How does a binder hold on to a surface crowded with positive charge? This site, on a RelE/StbE family mRNA interferase toxin from the Parcubacteria group, is mostly helical and mixes lysines and arginines with a few aromatic rings. Lysine and arginine offer both charged tips and greasy stems, so a partner can pair with the one or lean on the other.

Target sequence: MHILYHKDFKKDYKKAPKKVREQFKERRTLFEQDRAHPLLEDHPLKQNWQGTRSFNINCDWRVVYRLLAEGVVEIVAMGTHHQLYGK

Starting binder, a nanobody numbered sequentially along its chain: QVQLVESGGGLVQAGGSLRLSCAASRRTSSIDIMAWFRQAPGKEREFVAKIKLVTGSTTYGDSVKGRFTISRDNAEYLVYLQMDSLKPEDTAVYYCAANDDVIDSNDASDYEYWGQGTQVTVSS

Folding the sequences together gives this model.
Amino acid sequence: MHILYHKDFKKDYKKAPKKVREQFKERRTLFEQDRAHPLLEDHPLKQNWQGTRSFNINCDWRVVYRLLAEGVVEIVAMGTHHQLYGK
Amino acid sequence: QVQLVESGGGLVQAGGSLRLSCAASRRTSSIDIMAWFRQAPGKEREFVAKIKLVTGSTTYGDSVKGRFTISRDNAEYLVYLQMDSLKPEDTAVYYCAANDDVIDSNDASDYEYWGQGTQVTVSS
């Protein structure tokens, strides 16, 4: 698997708490090994995020990504459930 | 808190060699890349070299390619910059910096952790 990071994700990542950035790296490793792992809760998104997917960093924080090609993923956003999905 | 400490700076004649060291106070998952930048008086910080701590992969600035070598000792949390064939134009304060592999940049503005710098002076 090859992971690309969108510039918008890099901005989100820099703003995230250090603990969340560390948890992201752990979940990234799990995502690379087994995208179907239950802890990730990997699923497609709808409406404003149509065409993307999400996996969990922890109980609150999420990653948004898209599949570009077989084995190629672009991570496009990171945030809490509220930050990403709204009011 | 991560602290970076540079050492090994000094005065050297043109054509000479110098080795800089950078020690990290502790290893964290926030440090995946260590890099050297330099700043000459009146100029902005210039990228010199970086190394990915896990893979050992290296990248060099064009002005130092073939003359400088970055290396690591992961057991000691140390990174070195071997500077050979030194020129007066290499005179600068050399800074150690550290970053996350998600960012992975040659741009000084993207680095989160910085040392205080060590002076290198190359006399003609």

The nanobody meets the site through its CDR1 and CDR3 loops. Each step is compared with the baseline, the best design so far. All structures and effects on binding here are a model's computed estimates, not measurements.

What happens with glutamate in place of Asp101 and leucine in place of Asp110? These CDR3 aspartates form salt bridges with the target's Arg28 and Lys14, respectively.

Prediction: The calculation has no clear preference, so the baseline stays. Glu101 keeps the Arg28 bridge, while Leu110 trades a charge pair for packing against Lys10 and Lys11. Gains and losses may cancel.

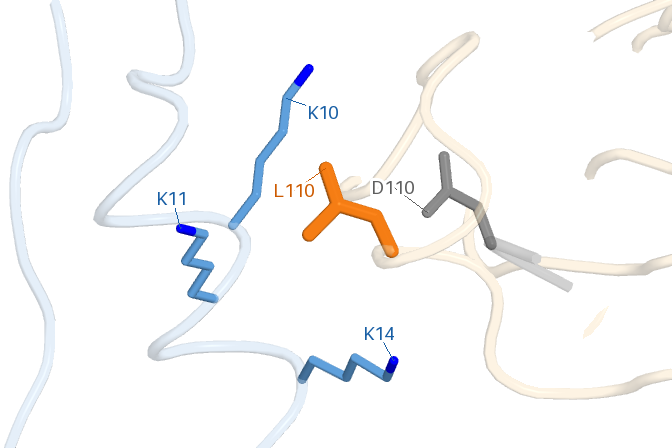
Leucine in place of Asp110 near target Lys10, Lys11 and Lys14, with the old side chain gray, the new one orange and target residues blue. Only one of the repeated predictions is pictured each time, with dashes for its possible hydrogen bonds; the text counts only contacts that most of the models share.

What about glycine in place of Asp101, with leucine in place of Val102? Asp101 pairs with Arg28, and Val102 nestles among the target's aromatic Tyr5, Phe9, Tyr13 and Phe24.

Prediction: This variant is predicted to bind worse and is dropped. Gly101 holds nothing, Leu102 misses Phe24, and the nanobody shifts, breaking its Asp32 bridge to the target's Lys25. Either substitution could be responsible.

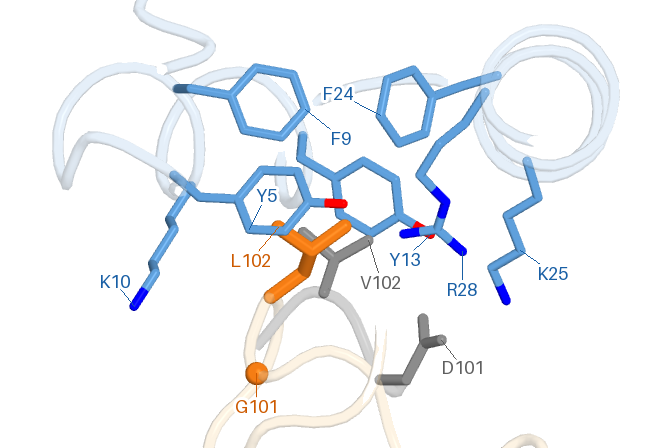
Leucine in place of Val102 and glycine in place of Asp101, with the target's aromatic patch and Arg28.

How does the binder fare with tyrosine in place of Ser30 and leucine in place of Ile103? Ser30, in CDR1, only grazes the target's Glu22 and Lys25; Ile103, in CDR3, rests on Lys10 and Lys14.

Prediction: The calculation favors the pair, which becomes the baseline. Tyr30 lies against Lys18 and Glu22, hydrogen-bonding to the latter, and Leu103 adds Tyr13 to the two lysines. Fuller coverage probably helps, though the credit cannot be divided.

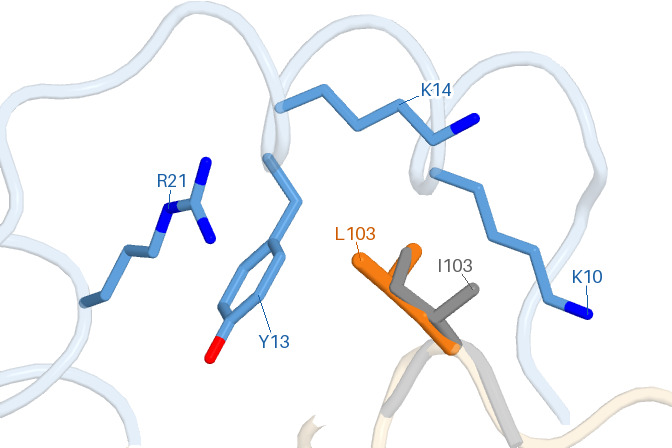
Leucine in place of Ile103, near target Lys10, Tyr13 and Lys14.

What follows from glutamine in place of Asp32 and glutamate in place of Val102? Asp32, in CDR1, pairs with the target's Lys25, and Val102 sits in the aromatic patch.

Prediction: Binding is predicted to be far worse, and both are discarded. The model finds no reliable arrangement of the complex. Burying a charge among rings is probably costly, and losing the Lys25 partner may add to that.

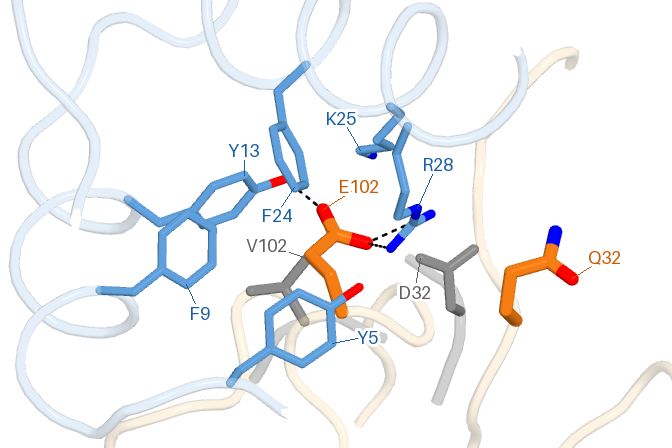
Glutamate in place of Val102 and glutamine in place of Asp32, with the target's aromatic patch and Lys25.

What does threonine in place of Leu103 do? The leucine covers the target's Lys10, Tyr13 and Lys14.

Prediction: It is disfavored by the calculation, so leucine stays. Threonine touches both lysines but loses Tyr13, suggesting that a longer, nonpolar side chain fills this space better.

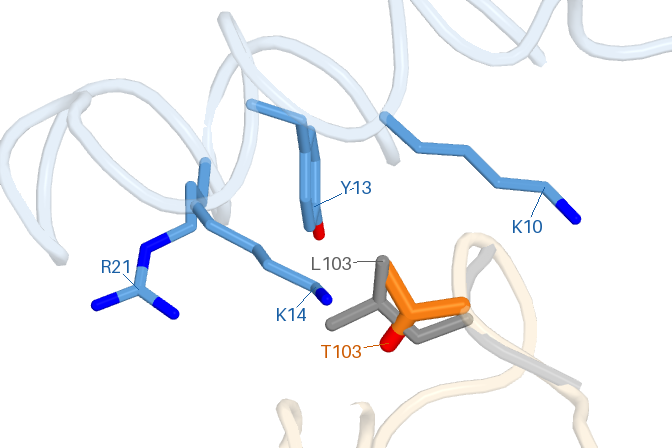
Threonine in place of Leu103, near target Lys10, Tyr13 and Lys14.

And aspartate in place of Ser29? This CDR1 serine makes a backbone hydrogen bond with the target's Lys25.

Prediction: Computed binding is about the same, and the baseline stands. Asp29 has no lasting contact, so that bond seems dispensable.

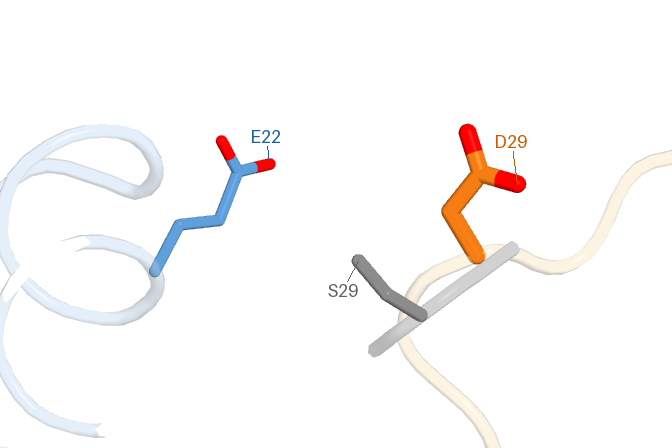
Aspartate in place of Ser29, near target Glu22.

What comes of phenylalanine in place of Tyr113? The tyrosine, in CDR3, hydrogen-bonds to the target's Lys18.

Prediction: The calculation is essentially indifferent, and tyrosine is kept. Phenylalanine lacks the hydroxyl and loses the contact, which may be worth little because water can serve a lysine just as well.

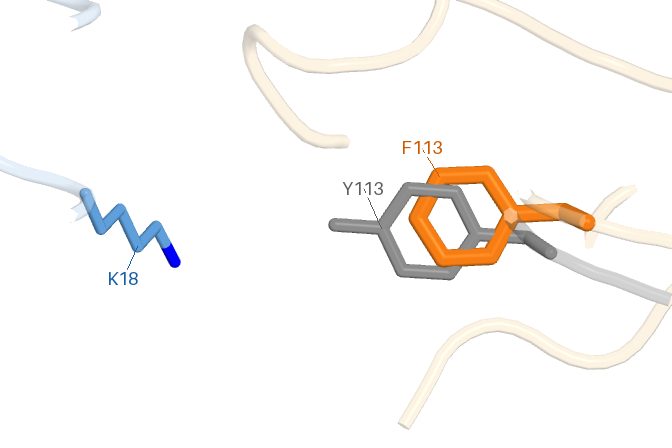
Phenylalanine in place of Tyr113, near target Lys18.

How does phenylalanine in place of Val102 compare? Valine touches the target's Tyr5, Phe9, Tyr13 and Phe24.

Prediction: It is predicted to bind about equally well, so valine remains. Phe102 meets the same four rings, but the nanobody shifts: its Asp100 gains a bridge to Arg28 while its Asp32 loses Lys25. The patch apparently accepts extra bulk through rearrangement.

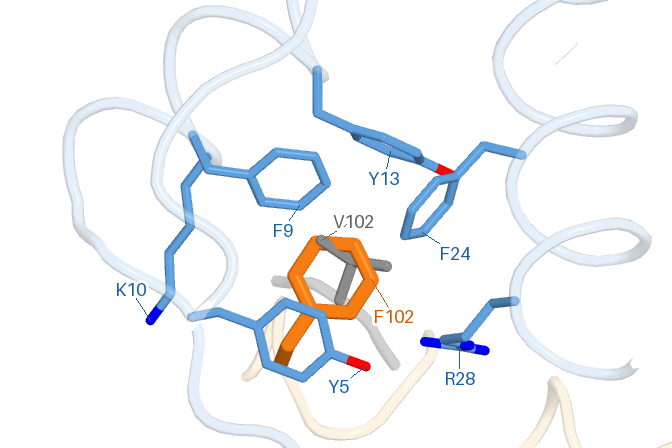
Phenylalanine in place of Val102, with target Tyr5, Phe9, Tyr13 and Phe24.

What about leucine in place of Asp110, together with tryptophan in place of Tyr111? Asp110 pairs with the target's Lys14, while its CDR3 neighbor Tyr111 has no regular contact.

Prediction: This design is predicted to bind better and becomes the baseline. Leu110 leans on Lys10, Trp111 makes a backbone hydrogen bond with Lys14, and the binder's Glu112 gains a bridge to Lys18. The loop may seat itself better, but neither substitution is tested alone.

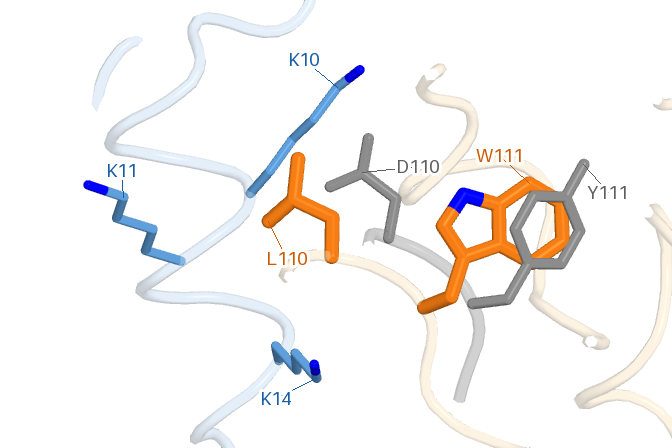
Leucine in place of Asp110 and tryptophan in place of Tyr111, near target Lys10, Lys11 and Lys14.

What happens with serine in place of Leu103 and aspartate in place of Leu110? Both leucines rest on the target's Lys10, and Leu103 also covers Tyr13 and Lys14.

Prediction: The calculation strongly disfavors the pair, and both leucines stay. Ser103 merely brushes Tyr13 and Lys14, Asp110 makes a backbone hydrogen bond with Lys14, and the binder's Asp100 and Asp101 lose their bridges to Lys25. Stripping away nonpolar cover probably loosens the loop.

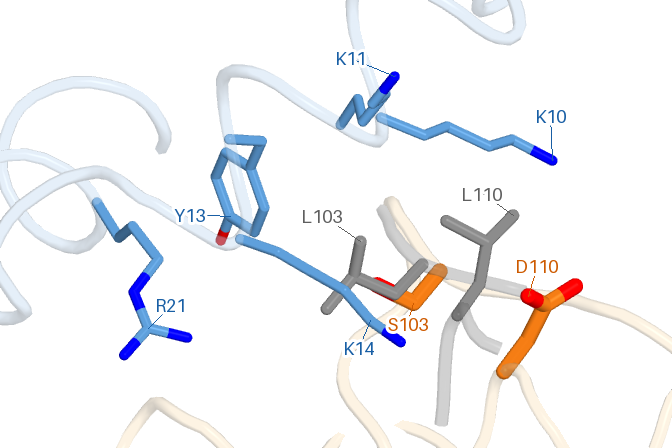
Serine in place of Leu103 and aspartate in place of Leu110, near target Lys10, Tyr13 and Lys14.

What is the effect of phenylalanine in place of Ser29 and glutamine in place of Ser105? These serines, in CDR1 and CDR3, only skim the target's Lys25 and Lys10, respectively.

Prediction: Much worse binding is predicted, so neither is kept. Phe29 lies against Glu22 and Gln105 finds no partner, while the binder's Asp104 and Trp111 lose backbone hydrogen bonds to Lys10 and Lys14. The added bulk may disturb how the loops sit.

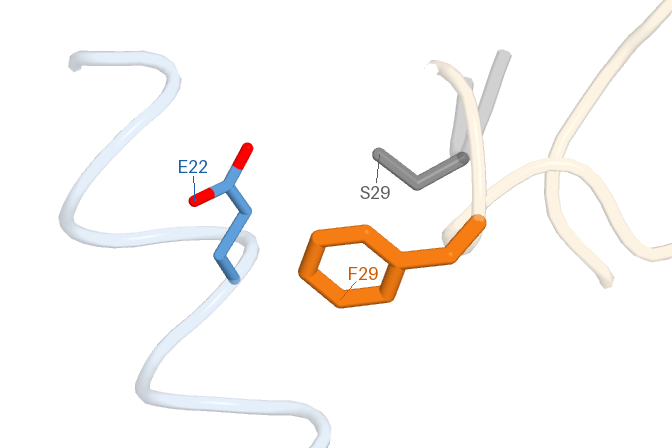
Phenylalanine in place of Ser29, near target Glu22.

And threonine in place of Ser109? This CDR3 serine makes a backbone hydrogen bond with the target's Lys14.

Prediction: Modelled binding hardly changes, leaving the baseline as it is. Threonine keeps the bond, presumably because its extra methyl leaves the backbone undisturbed.

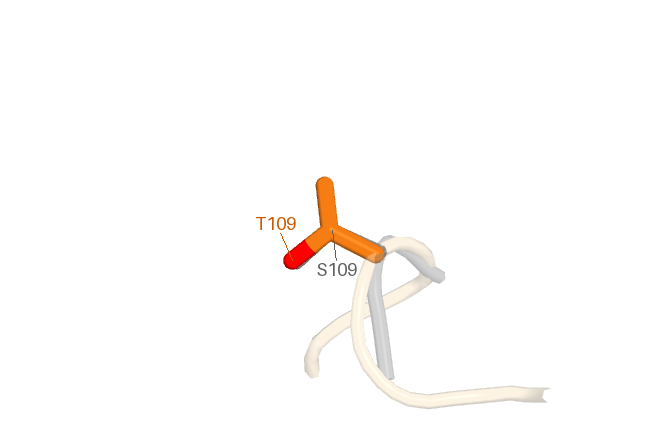
Threonine in place of Ser109, with no target residue close enough to be drawn.

What does glutamate in place of Asp101 do by itself? In this baseline the aspartate bridges to both Lys25 and Arg28 of the target.

Prediction: It is favored by the calculation and carried forward. Glu101 pairs with Arg28 alone, and the binder's Val102 loses touch with Phe24. The contacts do not explain the gain, though a longer acid might reach the arginine more comfortably.

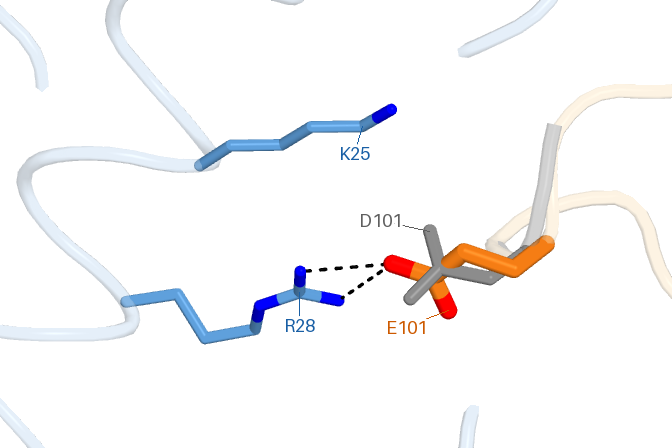
Glutamate in place of Asp101, near target Lys25 and Arg28.

How about aspartate in place of Ser29, with glutamine in place of Leu110? Ser29 now has no stable contact, and Leu110 leans on the target's Lys10.

Prediction: The variant is predicted to bind far worse and is set aside. Asp29 sits near the like-charged Glu22, Gln110 only grazes Lys10 and Lys14, and the binder's Asp107 loses its bridge to Lys7. Since Asp29 is neutral on an earlier baseline, suspicion falls on losing leucine, though repulsion may contribute here.

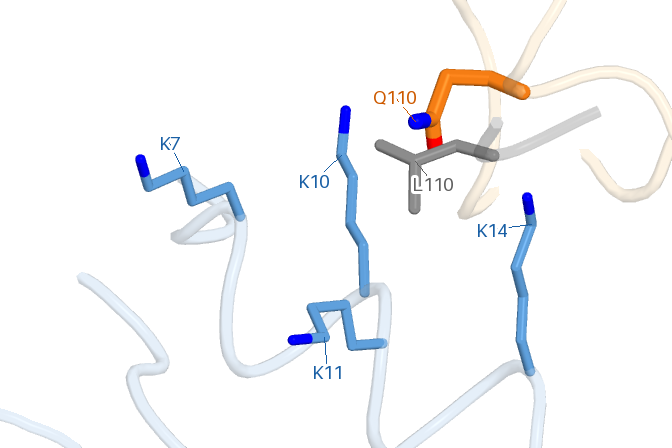
Glutamine in place of Leu110, near target Lys7, Lys10 and Lys14.

What follows from glycine in place of Ser29 and alanine in place of Val102? Ser29 has no firm partner, while Val102 touches the target's Tyr5, Phe9 and Tyr13.

Prediction: Both are dropped, as the calculation heavily disfavors them together. No dependable binding position emerges. Alanine probably underfills the aromatic patch, and glycine could also loosen CDR1.

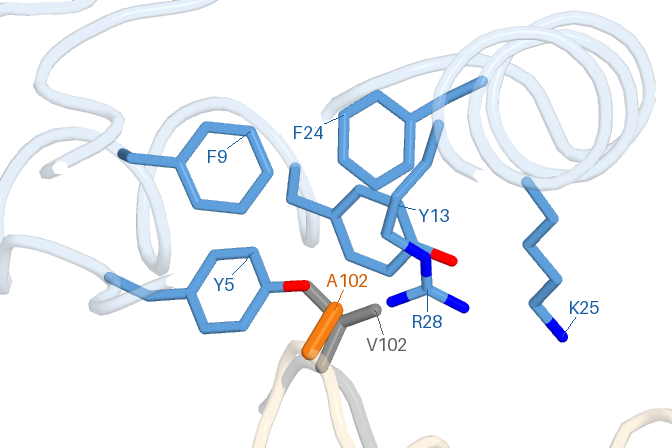
Alanine in place of Val102, with target Tyr5, Phe9, Tyr13 and Phe24.

What about asparagine in place of Val102, the residue against the target's Tyr5, Phe9 and Tyr13?

Prediction: It is expected to bind far worse, so valine stays. The model cannot place the nanobody with confidence. Asparagine is close to valine in size, so its polarity is the likely problem among these rings.

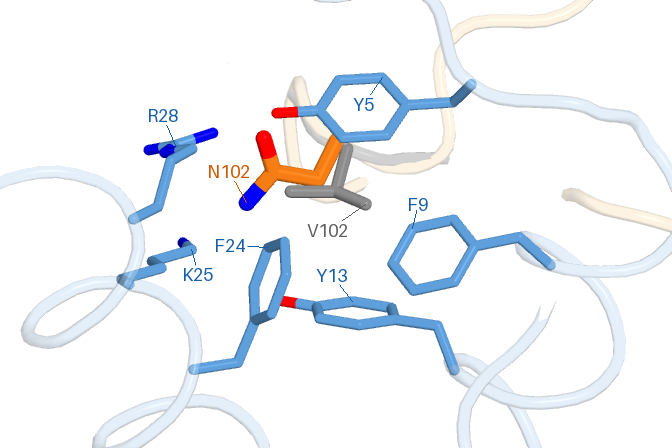
Asparagine in place of Val102, laid onto the baseline's pose beside target Tyr5, Phe9 and Tyr13.

The best design overall carries Tyr30, Glu101, Leu103, Leu110 and Trp111. It is predicted to bind far better than the start, with a confidently modelled interface.

Final sequence: QVQLVESGGGLVQAGGSLRLSCAASRRTSYIDIMAWFRQAPGKEREFVAKIKLVTGSTTYGDSVKGRFTISRDNAEYLVYLQMDSLKPEDTAVYYCAANDEVLDSNDASLWEYWGQGTQVTVSS

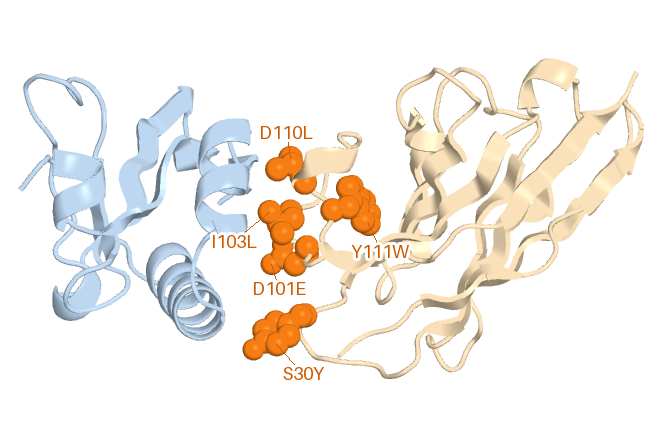
The final complex, with the target pale blue, the binder pale orange and side chains that differ from the start as orange spheres.

So what does this target want? The predictions favor a nonpolar center ringed by acids. Binder position 102 needs a hydrophobic side chain against the target's Tyr5, Phe9 and Tyr13, with valine and phenylalanine about equal. Leucine suits position 103, over Lys10, Tyr13 and Lys14, and position 110, on Lys10. Tyr30 and Trp111 belong to favored pairs, although their separate worth is unknown.

Around this center, glutamate is preferred at 101, facing Arg28. The binder's Asp32 and Asp100 pair with Lys25, Asp107 with Lys7, and Glu112 with Lys18 and Arg21, though none of those four is tested alone.

The predictions argue against polar or very small residues at 102, polar replacements for the two leucines, and enlarging positions 29 and 105 together. Even on so positive a surface, they give no reason to trade nonpolar contact for one more acid.